# Substitutions in a minibinder against a Streptomyces acyl carrier protein

The binder covered a largely helical face of a Streptomyces acyl carrier protein, where a hydrophobic strip of leucine, methionine and valine lay between an acidic patch and a group of arginines. All structures and outcomes described here were computed, and none was measured experimentally.

Target sequence: MTRTDILRVVRTAVGEVLGVAPEAVGETDDLVDTHNVDSLELMEIGVRVERALGVRVEVERVREMRTPADVVAYLRTLTPSGTPEEVTG

Starting binder, 93 residues: PTEREIELARLDFLKNEFIESMKTKGIFTEEEIEKIKELFEEVIEEPTEETAEKLRKEVDKVIEKNRKKMSPRLIKRYKGFINMFKEDVKAMN

Co-folded model of the target and the binder:
Amino acid sequence: MTRTDILRVVRTAVGEVLGVAPEAVGETDDLVDTHNVDSLELMEIGVRVERALGVRVEVERVREMRTPADVVAYLRTLTPSGTPEEVTG
Amino acid sequence: PTEREIELARLDFLKNEFIESMKTKGIFTEEEIEKIKELFEEVIEEPTEETAEKLRKEVDKVIEKNRKKMSPRLIKRYKGFINMFKEDVKAMN
Repeated sequence: MTRTDILRVVRTAVGEVLGVAPEAVGETDDLVDTHNVDSLELMEIGVRVERALGVRVEVERVREMRTPADVVAYLRTLTPSGTPEEVTG
Repeated sequence: PTEREIELARLDFLKNEFIESMKTKGIFTEEEIEKIKELFEEVIEEPTEETAEKLRKEVDKVIEKNRKKMSPRLIKRYKGFINMFKEDVKAMN
């Protein structure tokens, strides 16, 4: 999965929890300050992205994150990125 | 640790976070919080759809009793969290 694909998943999950369109969720938005997300909502976001990506997410770590970009960076450590330096041979 | 031990530890973590939220909000009586905690513990002891549904129903009852004190977003948050918890339990079976 590419970073763009993972970001789309994260923004969708945040939007579902907040009841807003994914487009309303900026990649660098402070979820706590801008969207008033709390720890229960962060853990729900974590579980939603876990299910969407088929990976095991440590909800304790997601609970401490502030932005969708933070979540994306974490998820990339869990998913083997197949993004090659060259797409065609 | 085994996969089941990892899953049970996660359920326990989720329980502790939900109970702490209830305590911090200052809306719920100690009796309401203790009953919800007991039902969480029943789920962790016997993770089935039946024990999880019993918990969900009690959370709904507590929400309805306290609805005037709860914002719509807090209600959504608690209902969403419990539904997520139920799905985690279902996935263990």

The binder met this face with helices 1 and 4. Every substitution below was made in the binder, and each mutant was compared with the running best, initially the starting design.

## 1. Arg73→Glu, Lys76→Ile, Arg77→Lys

This mutant scored far below the running best. On helix 4, Arg73 had hydrogen-bonded to the backbone of target His35 and Asn36 and paired with Glu41, while Lys76 had bonded to the backbone of target Glu16 and Val17. Neither replacement held a steady contact, although Lys77 kept the salt bridges to target Asp38 and Glu41. Removing positive charge beside this acidic patch was a plausible cause.

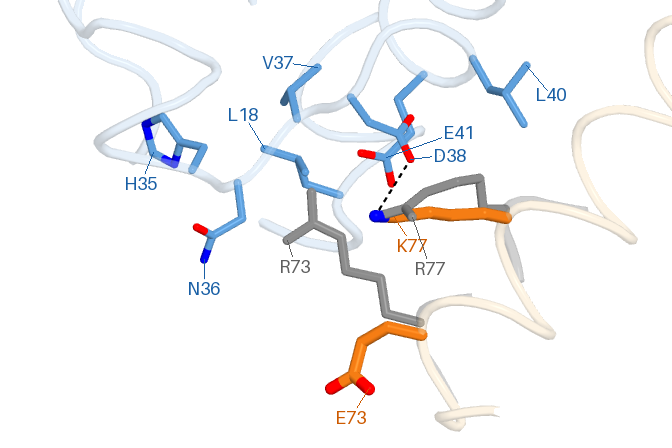
Arg77→Lys and Arg73→Glu near target His35, Asn36, Asp38 and Glu41, with old side chains gray, new ones orange and target residues blue. Only one of the repeated predictions is pictured each time, with dashes for its possible hydrogen bonds; the discussion ignores those that don't recur across predictions.

## 2. Arg73→Phe, Lys76→Ser, Glu87→Asp

These substitutions scored far below the running best, with no reliably placed complex. Phenylalanine could not supply Arg73's hydrogen bonds, and serine lacked lysine's reach, while Glu87 had only grazed target Arg51. The individual effects could not be separated.

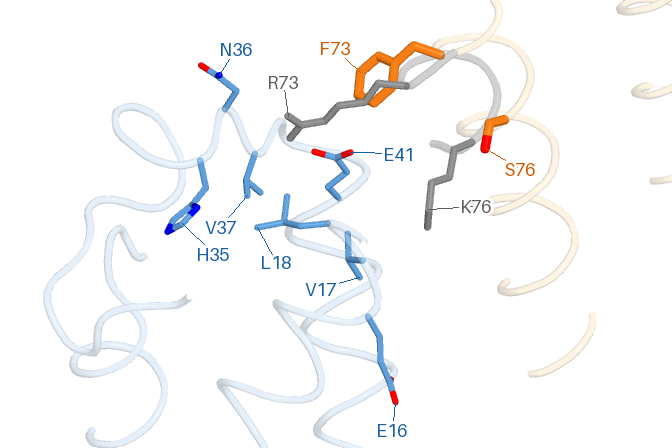
Arg73→Phe and Lys76→Ser near target Glu16, Val17, His35, Asn36 and Glu41.

## 3. Glu17→Asp

Shortening this helix 1 side chain left the mutant far below the running best. Glu17 had packed against target Met43 and Arg63, forming a salt bridge with the latter. Asp17 lost Arg63, instead hydrogen-bonding to target Ser39 and resting on Leu40 and Met43. The shorter chain probably held its charge too close to the hydrophobic strip.

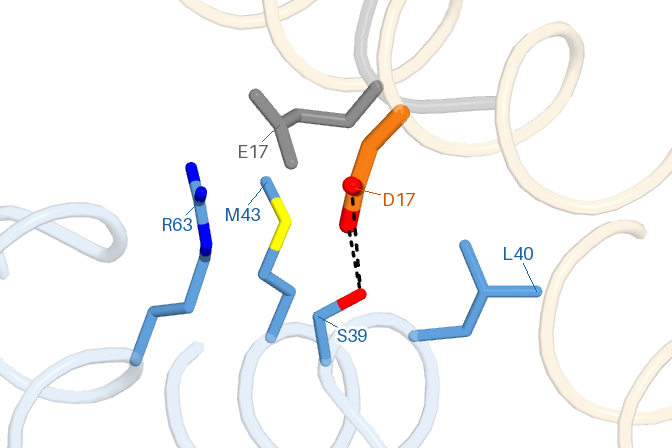
Glu17→Asp among target Ser39, Leu40, Met43 and Arg63.

## 4. Phe13→Leu, Arg73→Met, Glu87→Asp

The combination scored far below the running best, and its placement on the target was uncertain. Phe13, on helix 1, had lain against target Met43, Val59, Glu60 and Arg63. Leucine offered less surface and Met73 no charge, so either might have contributed.

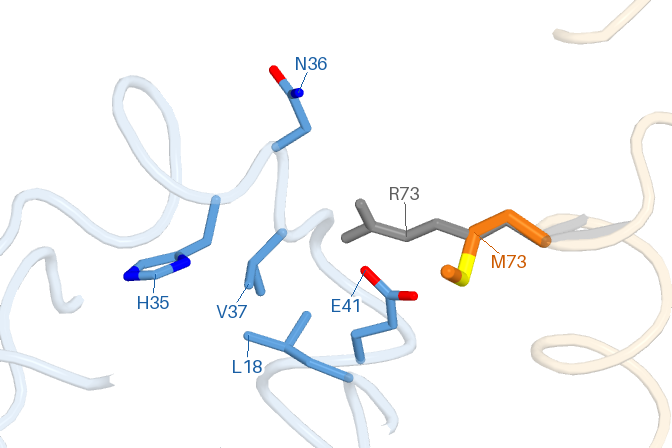
Arg73→Met, overlaid on the earlier design's pose, near target His35, Asn36 and Glu41.

## 5. Leu14→Gly

Glycine scored below the running best. Leu14, on helix 1, had packed against target Met43, which Gly14 scarcely reached. The substitution probably left a hydrophobic gap, and glycine also tends to destabilize helices.

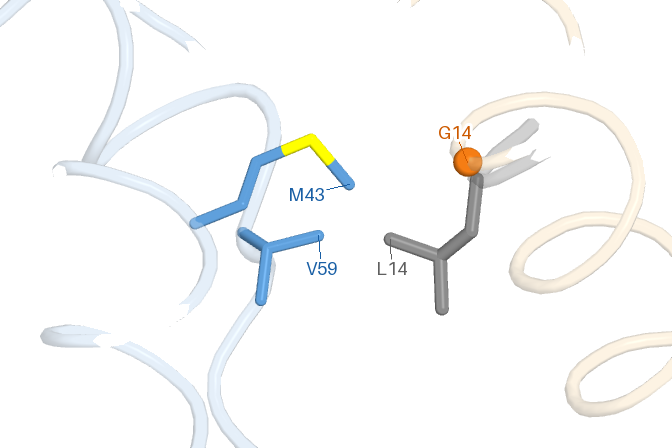
Leu14→Gly beside target Met43 and Val59.

## 6. Leu14→Phe

Phenylalanine scored above the running best and was carried forward. It kept the contact with target Met43 and extended to Val59, although binder Ile6 no longer packed on target Arg56. Together with the glycine result, this suggested that position 14 benefited from hydrophobic bulk.

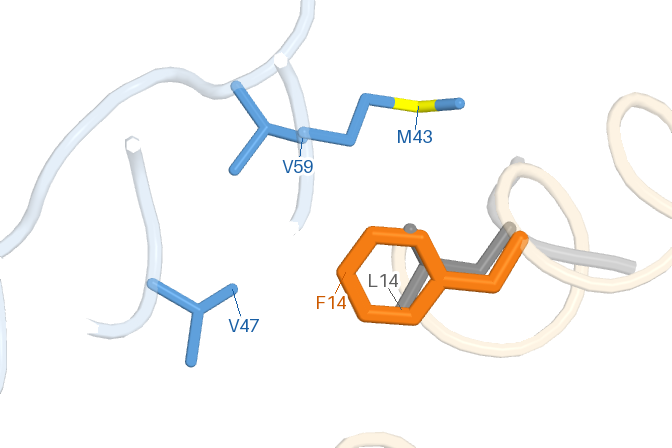
Leu14→Phe beside target Met43, Val47 and Val59.

## 7. Phe81→Leu

The smaller side chain scored far below the running best. On helix 4, Phe81 had covered target Leu40 and Met43, whereas Leu81 touched Leu40 and Glu44. Binder Phe14 also lost target Val59, and Arg73 traded its backbone bonds to target His35 and Asn36 for one to Leu18. The ring apparently helped seat both helices.

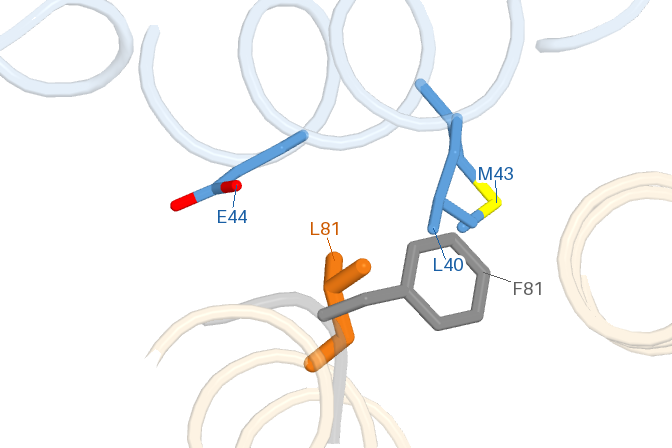
Phe81→Leu near target Leu40, Met43 and Glu44.

## 8. Arg77→Val

This mutant fell below the running best. Val77 still packed on target Leu40 and Glu41 but could not form arginine's salt bridges to Asp38 and Glu41. New contacts between binder Phe81 and target Glu44 seemingly did not make up for the lost charge pairing.

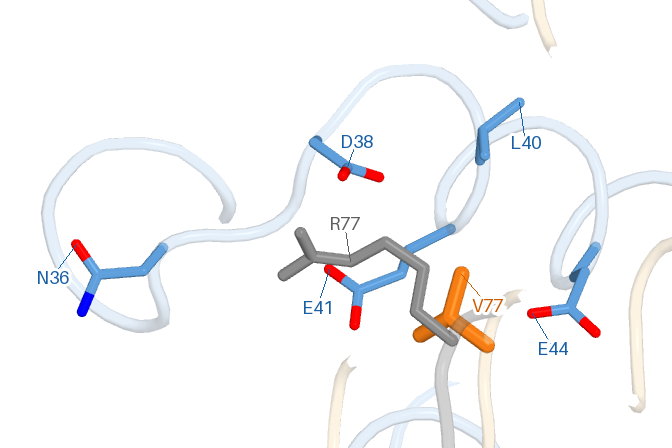
Arg77→Val near target Asp38, Leu40, Glu41 and Glu44.

## 9. Thr24→Arg, Glu87→Gly, Ala91→Ile

The mutant scored above the running best, and all three substitutions were retained. Neither Thr24 nor Ala91 had held a steady contact. Arg24 now brushed target Ser39, and Ile91, late in helix 4, packed against target Arg51, which position 87 still only grazed. Arginine's aliphatic stem can suit a hydrophobic neighbor, but no mutant isolated Ile91's contribution.

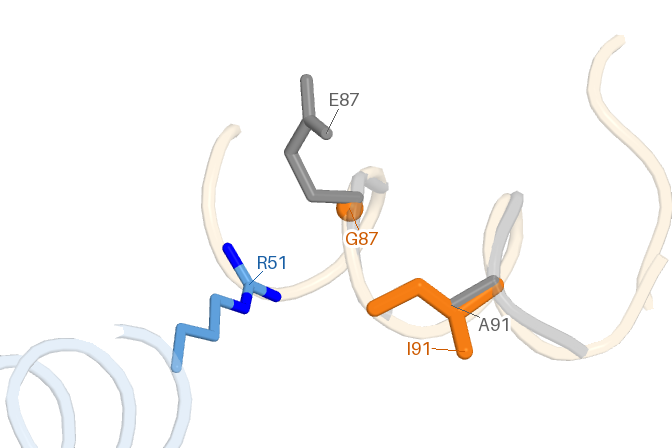
Glu87→Gly and Ala91→Ile beside target Arg51.

## 10. Arg24→Gln, Arg73→Lys, Tyr78→Leu

Together these scored below the running best. Gln24 lost the faint contact with target Ser39. Lys73 packed on target Asn36 without arginine's backbone bonds or salt bridge, and Leu78 hardly reached target Leu40, against which the tyrosine had rested. Any of these losses could have mattered.

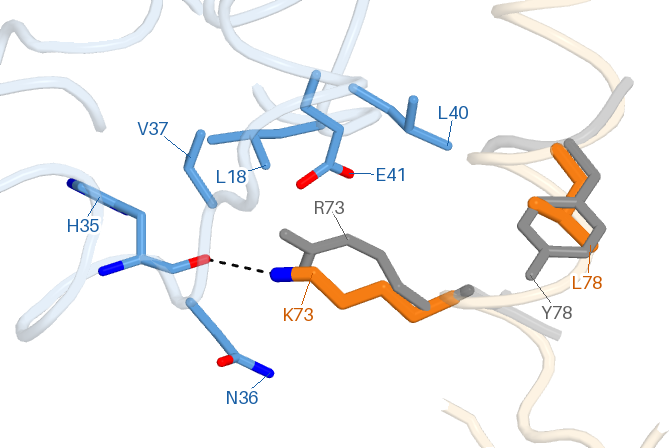
Arg73→Lys and Tyr78→Leu near target His35, Asn36, Leu40 and Glu41.

## 11. Glu7→Gln, Glu17→Ile, Met84→Trp

This set landed far below the running best. On helix 1, Gln7 gave up a salt bridge to target Arg56, and Ile17 lost Arg63 while packing on Ser39, Leu40 and Met43. On helix 4, Trp84 kept target Val47 but lost the Glu44 contact and a backbone-mediated hydrogen bond to Arg51. Polar contacts thus thinned at several sites, with no single cause established.

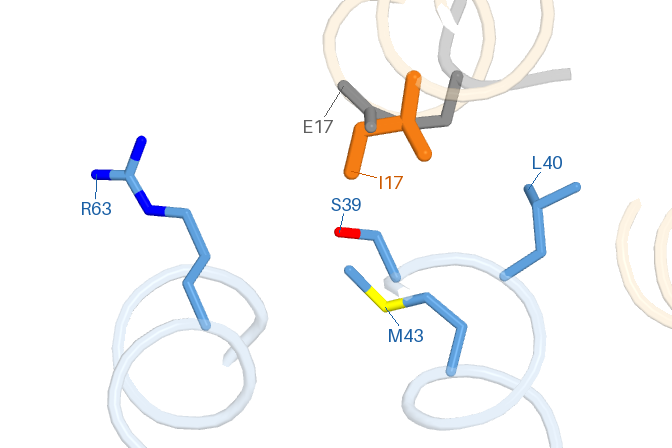
Glu17→Ile among target Ser39, Leu40, Met43 and Arg63.

## 12. Glu17→Gln

Glutamine scored about level with the running best and was not adopted. It still packed on target Met43 and replaced the Arg63 salt bridge with a hydrogen bond. Given the aspartate result, reach and a polar tip appeared more important here than negative charge.

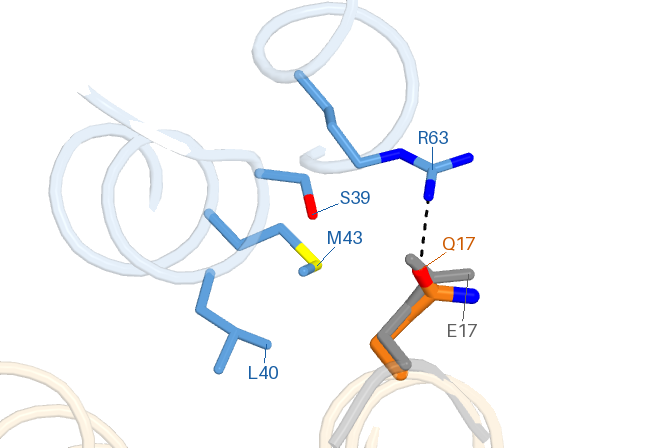
Glu17→Gln near target Met43 and Arg63.

## 13. Arg10→Gln, Glu17→Arg, Phe81→Tyr

The mutant scored far below the running best and had no dependable binding orientation. Gln10 removed the helix 1 charge that had paired with target Glu50, Arg17 put a positive charge where target Arg63 had been met, and Tyr81 added a hydroxyl at a hydrophobic site. Each was a possible liability.

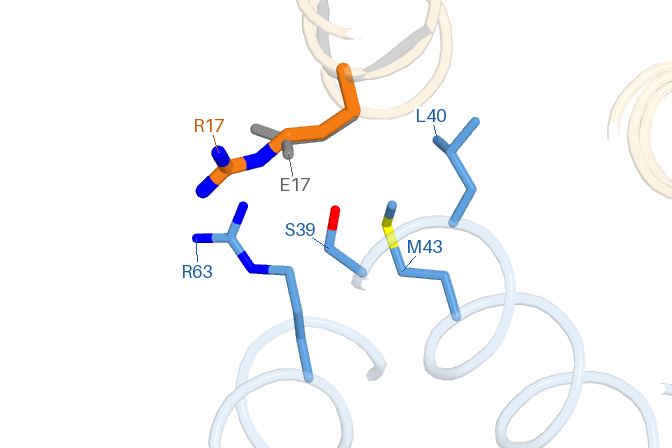
Glu17→Arg, overlaid on the earlier design's pose, near target Met43 and Arg63.

## 14. Arg10→Glu, Ser21→Ala, Phe81→Leu

These changes scored far below the running best, leaving the docking unresolved. Arg10 had lain near both target Glu50 and Arg56, so reversing its charge could have exchanged one repulsion for another. Ser21 had touched target Leu40. Since Phe81→Leu had been very costly alone, the other substitutions could not be judged.

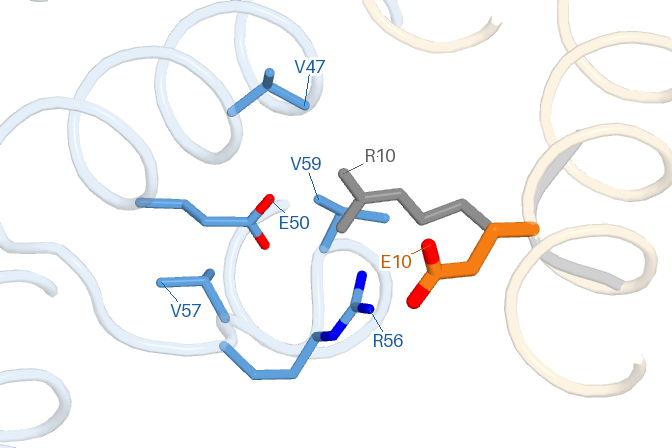
Arg10→Glu, overlaid on the earlier design's pose, near target Glu50 and Arg56.

## 15. Glu17→Asp, Phe18→Met, Phe81→Trp

This mutant also scored far below the running best, without a trustworthy model of the complex. Asp17 had already been damaging by itself. Phe18 had only skimmed target Leu40, and tryptophan might have crowded Phe81's site, but neither change was tested alone.

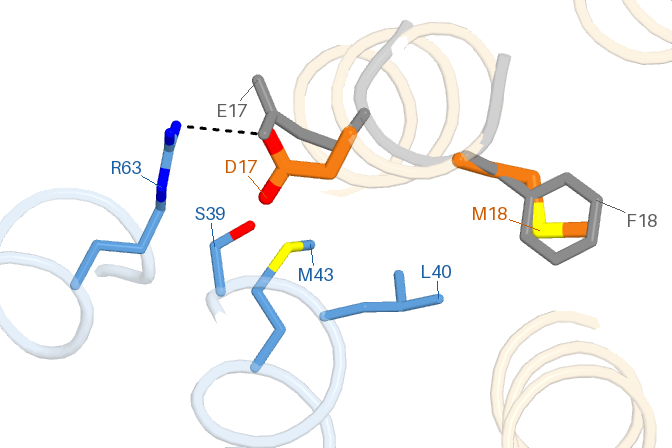
Glu17→Asp and Phe18→Met near target Ser39, Leu40, Met43 and Arg63.

## 16. Lys76→Arg

Arginine scored roughly even with the running best, so lysine stayed. Lys76 by now only brushed target residues Glu16 to Gly19, whereas Arg76 packed on Leu18. This peripheral site seemed to accept either long, positive side chain.

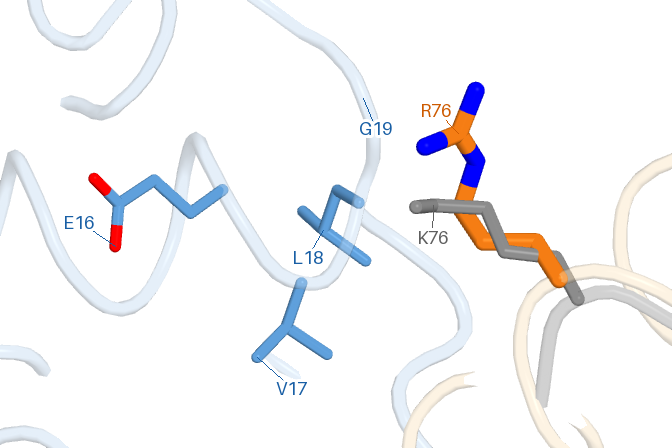
Lys76→Arg beside target Glu16, Val17, Leu18 and Gly19.

## 17. Glu17→Gln, Arg73→Lys, Arg77→Asn

The three together scored far below the running best. Gln17 kept target Met43 but lost Arg63. Lys73 retained target Asn36 and Glu41 without the His35 bond, and binder Lys76 gained a backbone bond to target Val17. Asn77 offered target Asp38 and Glu41 hydrogen bonds in place of salt bridges, and no longer packed on Leu40. Because Gln17 alone had been tolerated, the arginine replacements were the likelier cause.

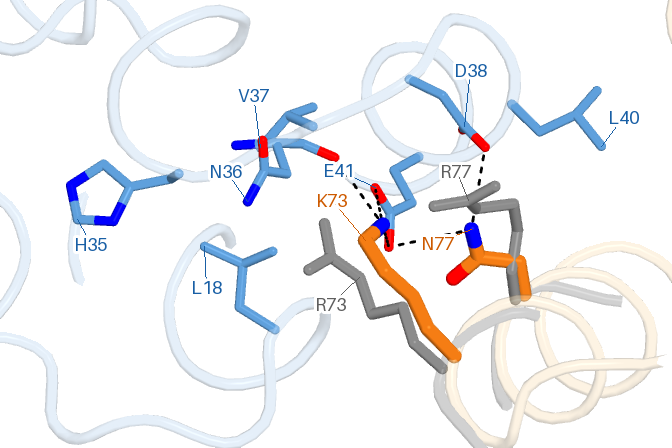
Arg77→Asn and Arg73→Lys near target His35, Asn36, Asp38 and Glu41.

## What the predictions favored

The best design was mutant 9, carrying Leu14→Phe, Thr24→Arg, Glu87→Gly and Ala91→Ile. It scored far above the start, and its interface was predicted with confidence.

Final binder: PTEREIELARLDFFKNEFIESMKRKGIFTEEEIEKIKELFEEVIEEPTEETAEKLRKEVDKVIEKNRKKMSPRLIKRYKGFINMFKGDVKIMN

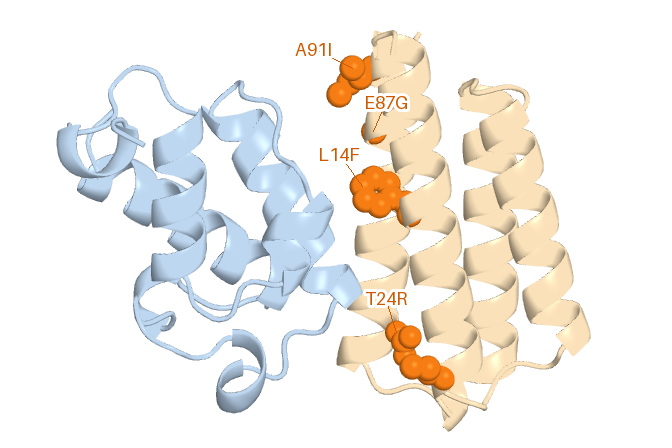
The final complex, with the target pale blue, the binder pale orange and side chains differing from the start as orange spheres.

The predictions favored aromatic cover over the target's hydrophobic strip, with binder Phe14 on Met43 and Val59, and Phe81 on Leu40 and Met43. Binder Phe13, Tyr78 and Met84 extended this cover, though none was varied alone.

Around it, they favored complementary polar groups. Binder Arg77 paired with target Asp38 and Glu41, supported by Arg73, and position 17 needed the length and polar tip of glutamate or glutamine to reach target Arg63. With less direct evidence, binder Arg10 met target Glu50, Glu3 and Glu7 met Arg56, and Asp88 and Ile91 met Arg51.

The changes to avoid, on these predictions, were shrinking binder positions 14 or 81, shortening position 17 to aspartate, and removing positive charge opposite the target's acidic patch.